# Antibody Fv substitutions against Bacillus subtilis BofC

The target is protein BofC from Bacillus subtilis: AEVEHYEPLQVHVQLEKVYLDGDVSIEHKHEKVFSMDDFWAAYAGWTLVEQKKGYVLFRKQMDDISPLSKVNGYIGVSDNGVISTFHGRPEPASEPIQSFFQIDLERLESHMQKNLLKGIPFRTKAEFEDVIEHMKTYSG

The starting Fv, with heavy and light chains each numbered sequentially: VH: QVQLVQSGAEVKKPGSSVKVSCKASGYTFTDYNIHWVRQAPGQGLEWIGVIYISKDNAAYNQKFKGRATITADKSTSTAYMELSSLRSEDTAVYYCARGGRSRSRRDRAFDVWGQGTLVTVSS VL: QIQLTQSPSSLSASVGDRVTITCSASSSIDYLYWYQQKPGKAPKAWIYKTSNLDSGVPSRFSGSGSGTDYTLTISSLQPEDFATYYCQQEWSLPRTFGGGTKVEIK

In silico complex, binder last:
Amino acid sequence: AEVEHYEPLQVHVQLEKVYLDGDVSIEHKHEKVFSMDDFWAAYAGWTLVEQKKGYVLFRKQMDDISPLSKVNGYIGVSDNGVISTFHGRPEPASEPIQSFFQIDLERLESHMQKNLLKGIPFRTKAEFEDVIEHMKTYSG
Amino acid sequence: QVQLVQSGAEVKKPGSSVKVSCKASGYTFTDYNIHWVRQAPGQGLEWIGVIYISKDNAAYNQKFKGRATITADKSTSTAYMELSSLRSEDTAVYYCARGGRSRSRRDRAFDVWGQGTLVTVSS
Amino acid sequence: QIQLTQSPSSLSASVGDRVTITCSASSSIDYLYWYQQKPGKAPKAWIYKTSNLDSGVPSRFSGSGSGTDYTLTISSLQPEDFATYYCQQEWSLPRTFGGGTKVEIK
Repeated sequence: AEVEHYEPLQVHVQLEKVYLDGDVSIEHKHEKVFSMDDFWAAYAGWTLVEQKKGYVLFRKQMDDISPLSKVNGYIGVSDNGVISTFHGRPEPASEPIQSFFQIDLERLESHMQKNLLKGIPFRTKAEFEDVIEHMKTYSG
Repeated sequence: QVQLVQSGAEVKKPGSSVKVSCKASGYTFTDYNIHWVRQAPGQGLEWIGVIYISKDNAAYNQKFKGRATITADKSTSTAYMELSSLRSEDTAVYYCARGGRSRSRRDRAFDVWGQGTLVTVSS
Repeated sequence: QIQLTQSPSSLSASVGDRVTITCSASSSIDYLYWYQQKPGKAPKAWIYKTSNLDSGVPSRFSGSGSGTDYTLTISSLQPEDFATYYCQQEWSLPRTFGGGTKVEIK
């Protein structure tokens, strides 16, 4: 009987989920690959971003806010009046998760300015989208 | 006797579509995948895509995404490749090929090929 | 997409000659496949995973290589060996083939 003497490929797989709020979750897997067809079939819903010897990066755009934002997500402004997302209440010099668009803060009612500077919490996709759409009306 | 038998040659006009069939016999159809590869006259081989039969899912060379549709009918052990919006540069022999066992640790790439289907696109 | 460059594109050799065909990948791959194609016929699986001969392939054929550089060698060319030989990679999507090497008998 024929005996096959070869080792499977060892592949490090990095999976990135990109969320609506700009957050990215990263998962690392190590795969033993005997058949590339089986490997590609297992990741058919993902977009291939990078491939090199022993390594593959896949990315998927999620139609949801990130799990971390569901616990601790806030919409606020960065230093330049740019609507941005944050984990935790934004403070001076806080780094945003993602910046979206610039607004004219002076067009907002006083209480909205205060709320935005403190950070507006969002816990669901709907809440996130409602705030973003409302703030777009003040973009320049 | 593992076999892939393809449908016959076709002559098509630009802008039309073609659907090539590939009937498998002599093995368990769902244990393997079916790839589609074409060869223009005097040219090399070009991979179009694959149907992962057990998963009922297809993947495509980006060059053909939007124009190619690869499907399979498990009840007849037949794979299909449809190419739309045909152009003269689509004139080629189209092959189906068996590859990649879906539950095997062995990989032999394209071990069995169909006889080829000539598609001629001319005005 | 990984490009495979075969060299030479064609060659003419006598029966008994040693023939070497190369396939260079644009980036590193772990292994390579080879196919033999005769005029008017579908390709046949020939060498899998760089160096393993497919069933029925004569022992005068061998394959080797790693990284970006791979070879197919015929130790003593026979009349039935004239054909076009293609390399193929499956590491990256889309799957790609080399341009082919046509082997002709003088």

All structures and binding outcomes here are computed predictions, not measurements.

1. Heavy D107P replaces an aspartate in CDR-H3. The starting design, which serves as the baseline, has no reliable placement on the target, so its contacts are unknown. The substitution is predicted to leave binding about the same and is not kept. Removing the charge and constraining the backbone here does not settle the pose.

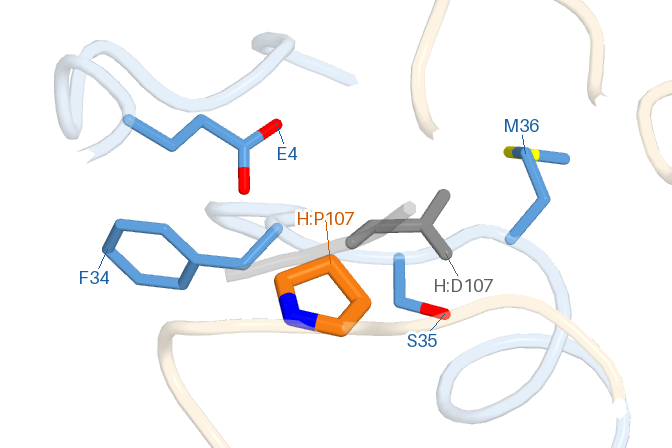
Heavy D107P near target Glu4, Phe34, Ser35 and Met36, with the old side chain in gray, the new one in orange and target residues in blue. Each close-up shows one of several predicted models, with close polar atoms joined by dashes; the discussion ignores those that don't recur across predictions.

2. Light Y31L exchanges a CDR-L1 tyrosine, whose partners are unknown, for leucine. Predicted binding hardly moves, and the tyrosine stays. The placement remains uncertain, so the variant says little about the role of the ring or its hydroxyl.

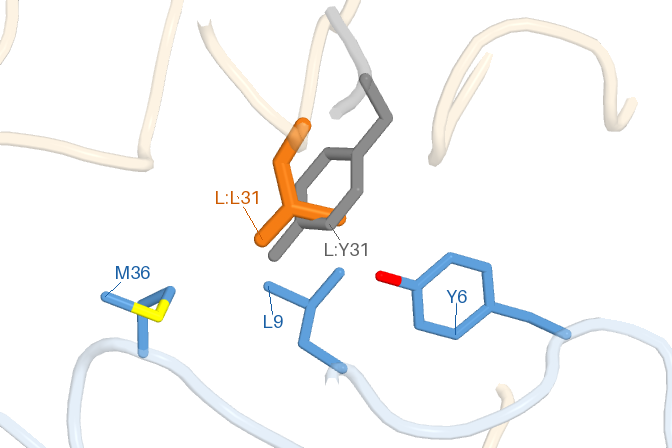
Light Y31L with target Tyr6, Leu9 and Met36.

3. Light S92N puts a larger polar side chain in CDR-L3, where the serine has no assignable contacts. The variant is predicted to bind much like the baseline and is set aside. The amide offers more hydrogen-bonding options, but no dependable pose emerges.

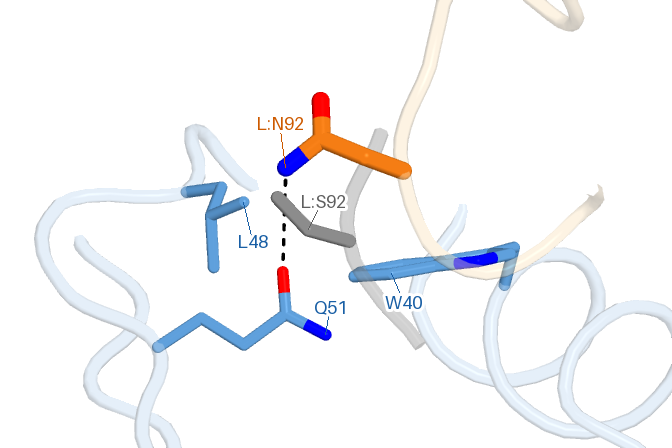
Light S92N with target Trp40, Leu48 and Gln51.

4. Heavy Y52M swaps a CDR-H2 tyrosine, also without defined contacts, for flexible, nonpolar methionine. This is predicted to weaken binding, so the baseline stands. The pose is too uncertain to show why, though hydrophobic character alone seems a poor replacement for tyrosine.

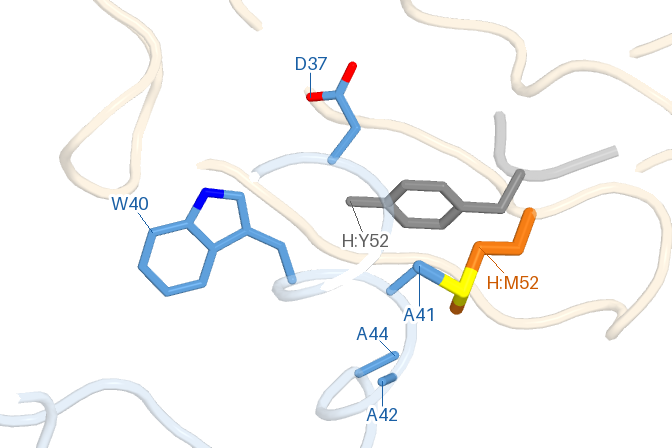
Heavy Y52M with target Asp37, Trp40, Ala41, Ala42 and Ala44.

5. Heavy Y52Q replaces the same tyrosine with polar glutamine. Weaker binding is again predicted, and the variant is dropped. Its contacts are unresolved, but since both a polar and a nonpolar flexible chain fall short, the rigid aromatic ring may be what matters.

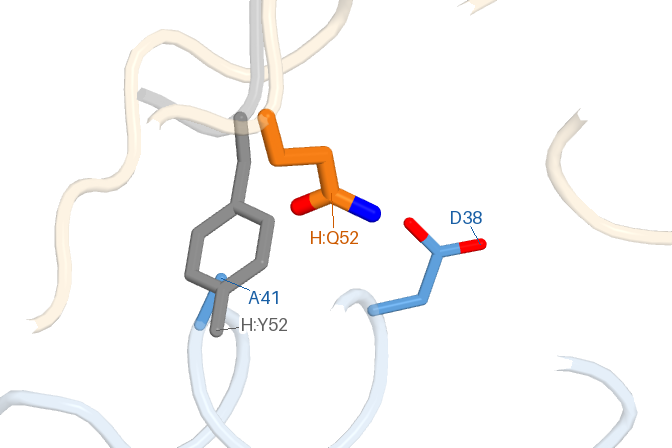
Heavy Y52Q with target Asp38 and Ala41, the old binder superimposed on the new pose.

6. Light E90A trims a CDR-L3 glutamate with unknown partners to alanine. The substitution is predicted to weaken binding, and the glutamate is retained. Without a trustworthy pose, the loss of charge cannot be separated from the loss of reach.

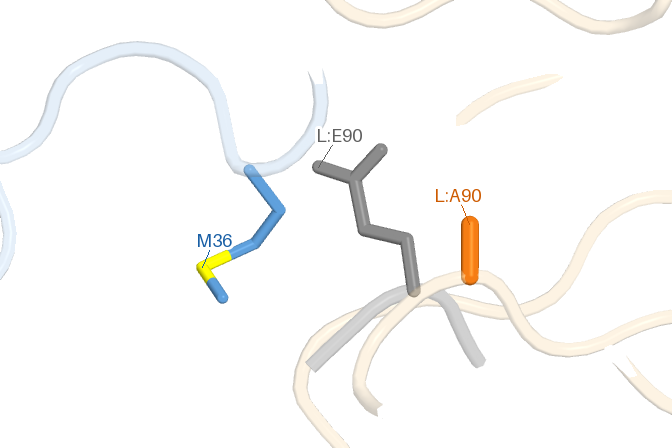
Light E90A with target Met36.

7. Heavy R105L turns a CDR-H3 arginine of undetermined contacts into leucine. No appreciable change in binding is predicted, and the baseline holds. The Fv still has no settled position, so removing this positive charge appears insufficient to give it one.

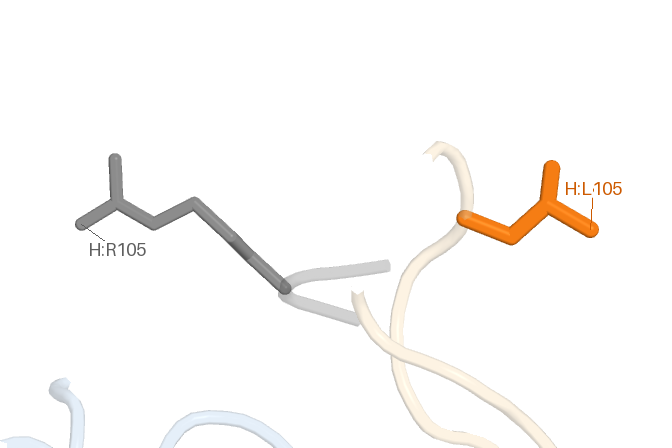
Heavy R105L, the old binder superimposed on the new pose, with no target residue near enough to draw.

8. Heavy R103G and heavy D107P together replace two charged CDR-H3 residues, neither with established contacts. The pair is predicted to strengthen binding and becomes the baseline. A pose now emerges: the backbone of heavy Gly103 hydrogen-bonds to target Asp38, and heavy Pro107 rests against target Tyr6, Phe34 and Ser35. Glycine may let the loop bend toward the target while proline supplies a rigid nonpolar surface. D107P alone makes little difference, so the gain seems to require R103G, but whether it also requires the proline is untested.

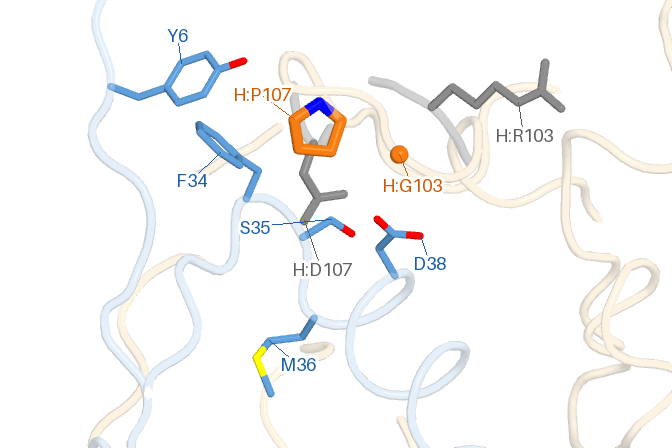
Heavy R103G and D107P with target Tyr6, Phe34, Ser35, Met36 and Asp38.

9. Light P94T changes a CDR-L3 proline that has no consistent contact with the target. Binding is predicted to strengthen, and the substitution is carried forward. The threonine makes no lasting contact either, but the interface shifts elsewhere. Heavy Lys55 gains a hydrogen bond to the backbone of target Ala42 and lies against target Ala44, and heavy Ser102 hydrogen-bonds to target Asp38. Light Ser92 loses its hydrogen bond to target Gln51. The effect is probably indirect, with a less constrained loop letting the Fv seat differently.

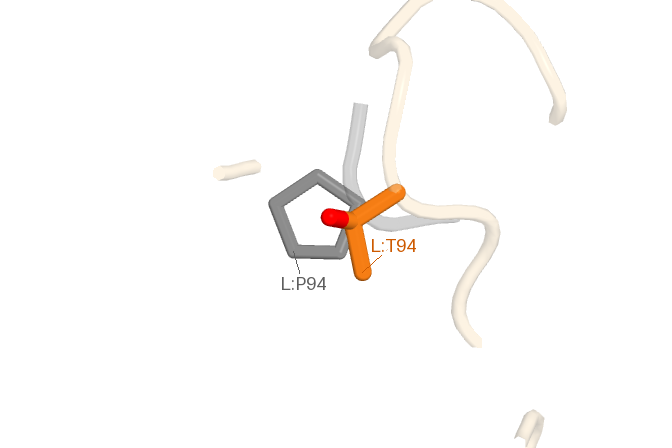
Light P94T, with no target residue close enough to show.

10. Light R95I replaces a CDR-L3 arginine that forms a salt bridge with target Asp37 and leans on target Trp40. Predicted binding stays level, so the arginine remains. Isoleucine keeps neither contact. Meanwhile heavy Arg106 gains a salt bridge to target Glu2, light Asn52 meets target His5, and light Trp91 meets target Lys52, which may together offset the loss.

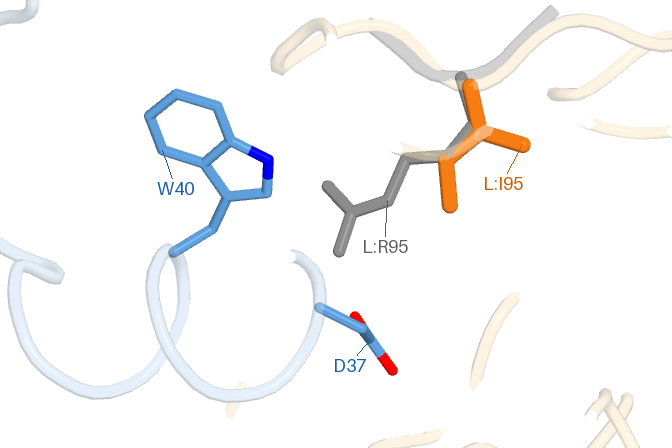
Light R95I with target Asp37 and Trp40.

11. Heavy A109S adds a hydroxyl to a CDR-H3 alanine that has no stable target contact. It is predicted to strengthen binding slightly and joins the baseline. The serine also lacks a steady partner on the target, so the contacts do not explain this small gain.

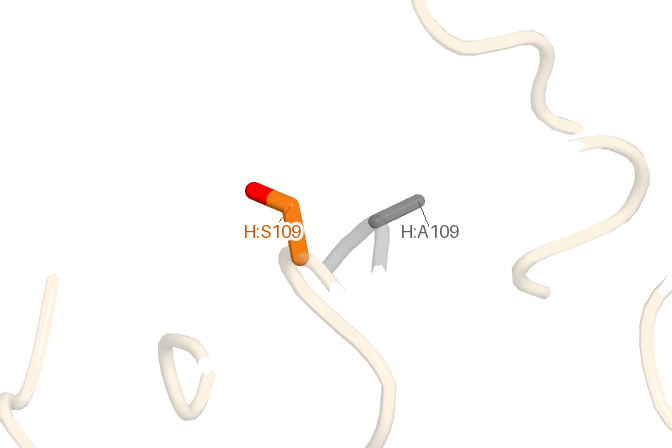
Heavy A109S, with no target residue within drawing distance.

12. Heavy P107E replaces the CDR-H3 proline, which in this baseline sits against target Phe34 and Ser35. The prediction is for essentially unchanged binding, and the proline stays. Glutamate instead touches and hydrogen-bonds to target His5. Heavy Ser102 and Gly103 lose their hydrogen bonds to target Asp38, while the backbone of heavy Arg101 gains one, and heavy Lys55 and Ser102 pick up contacts with target Ala41. The loop appears to trade one arrangement for a comparable one.

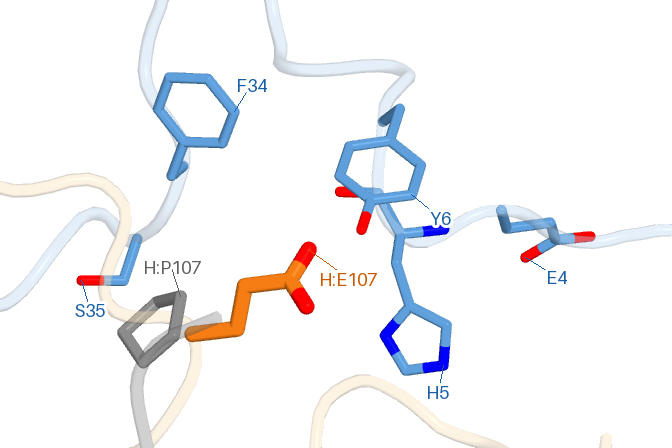
Heavy P107E with target Glu4, His5, Tyr6, Phe34 and Ser35.

13. Heavy R106N shortens a CDR-H3 residue that lies along target Glu4 and forms a salt bridge with it. This is predicted neither to strengthen nor to weaken binding, and it is not adopted. Asparagine hydrogen-bonds to the backbone of target Glu4, and light Tyr31 and Asn52 gain contacts with target Tyr6 and Val3, respectively. CDR-H3 loses contacts with target Asp38 and Phe34. The salt bridge seems replaceable, perhaps because a neutral hydrogen bond holds the same segment.

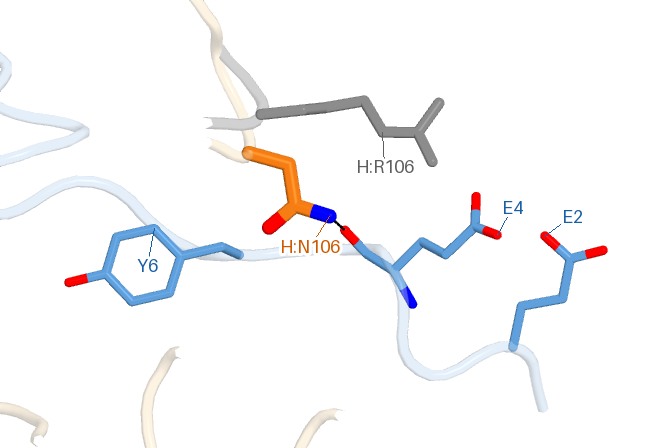
Heavy R106N with target Glu2, Glu4 and Tyr6.

14. Heavy N33L alters a CDR-H1 asparagine that only grazes target Asp37 and Ala41. The variant is predicted to bind about as well as the baseline, which is retained. Leucine fits more closely against both residues, but heavy Ser102 loses its hydrogen bond to target Asp38. A nonpolar side chain suits the alanine better than the charged aspartate, which may limit the value of the extra packing.

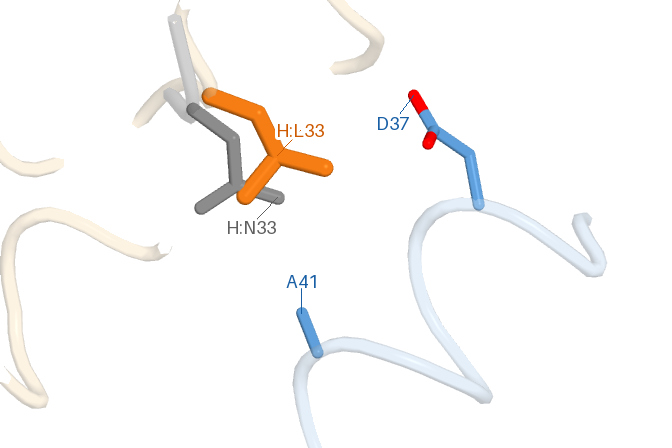
Heavy N33L with target Asp37 and Ala41.

15. Heavy R108N replaces a CDR-H3 arginine that just brushes target Glu4. Little change in binding is predicted, and the substitution is left out. The asparagine hydrogen-bonds to target Ser35, as do heavy Asn33 to target Asp37 and light Tyr48 to target Glu2. However, heavy Tyr52 and Lys55 come away from target Ala44, and heavy Ser102 loses its bond to target Asp38. These gains and losses plausibly cancel.

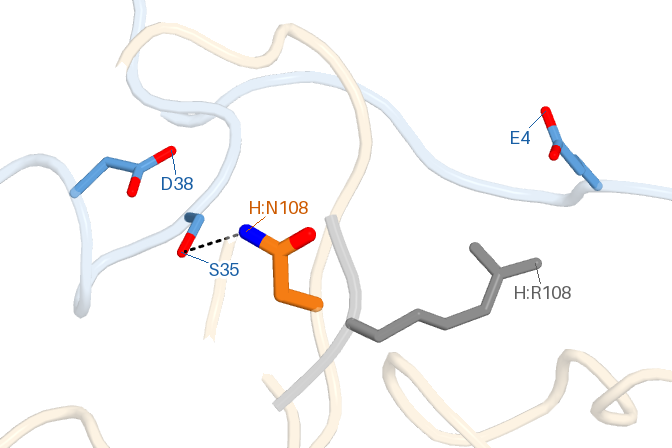
Heavy R108N with target Glu4, Ser35 and Asp38.

16. Light K49N and light L53K move a positive charge along CDR-L2. Light Lys49 lies against target Tyr6 and hydrogen-bonds to the backbone of target Phe34, while light Leu53 has no persistent target contact. Together they leave predicted binding about where it is, and neither is kept. Light Asn49 still touches target Tyr6 but lacks the hydrogen bond, probably for want of reach, and light Lys53 finds no regular partner. New contacts near the target's N-terminus may balance those that heavy His35 and Lys55 lose at target Asp37, Ala42 and Ala44. The effects of the two substitutions cannot be separated.

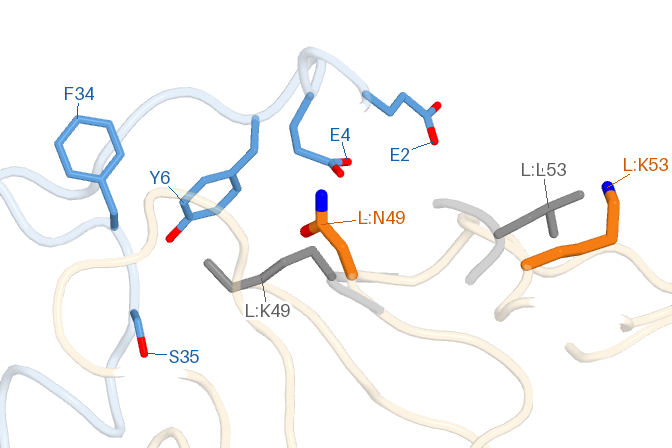
Light K49N and L53K with target Glu2, Glu4, Tyr6, Phe34 and Ser35.

The best design is variant 11, which carries heavy R103G, D107P and A109S with light P94T. It is predicted to bind far more strongly than the starting design, although confidence in its modelled interface is only moderate.

Its sequence is: VH: QVQLVQSGAEVKKPGSSVKVSCKASGYTFTDYNIHWVRQAPGQGLEWIGVIYISKDNAAYNQKFKGRATITADKSTSTAYMELSSLRSEDTAVYYCARGGRSGSRRPRSFDVWGQGTLVTVSS VL: QIQLTQSPSSLSASVGDRVTITCSASSSIDYLYWYQQKPGKAPKAWIYKTSNLDSGVPSRFSGSGSGTDYTLTISSLQPEDFATYYCQQEWSLTRTFGGGTKVEIK

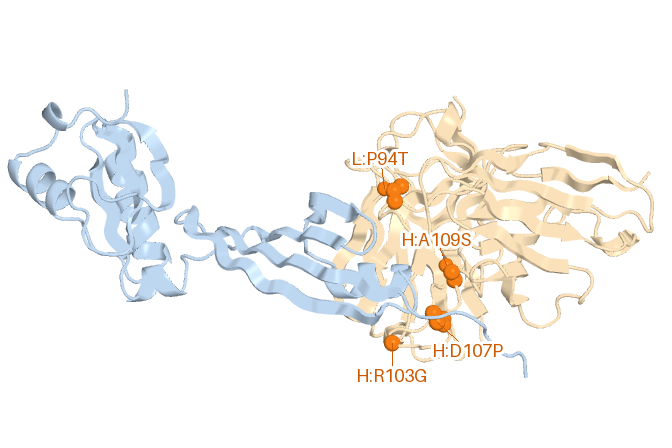
The whole final complex, with the target in pale blue, the binder in pale orange and side chains that differ from the start as orange spheres.

The predictions favor a binder that covers the target helix around Met36 to Ala42 and the neighboring loops, with polar partners for the acidic residues. Target Asp37 is met by heavy His35, the heavy Gly100 backbone and light Arg95, and target Asp38 by heavy Ser102 and the heavy Gly103 backbone. Target Glu4 pairs with heavy Arg106 and light Tyr48.

Aromatic and nonpolar side chains cover much of the rest. Heavy Tyr52 lies on target Trp40, Ala41 and Ala44, and light Leu93 on target Trp40 and Leu48. Light Tyr31 and Trp91 meet target Met36, and heavy Pro107 meets target Phe34 and Ser35.

Loop shape appears to matter too. The predictions favor glycine at heavy 103, with proline or glutamate at heavy 107, threonine at light 94 and, slightly, serine at heavy 109. They argue against methionine or glutamine at heavy 52 and against alanine at light 90, though these are tried only in the starting design. Light Glu90 sits near the like charge of target Asp37, yet it hydrogen-bonds to the backbone of target Met36, so it should not be treated as a simple clash. An added local contact is also a poor reason to keep a substitution, because here such contacts often come with losses elsewhere and no predicted gain in binding.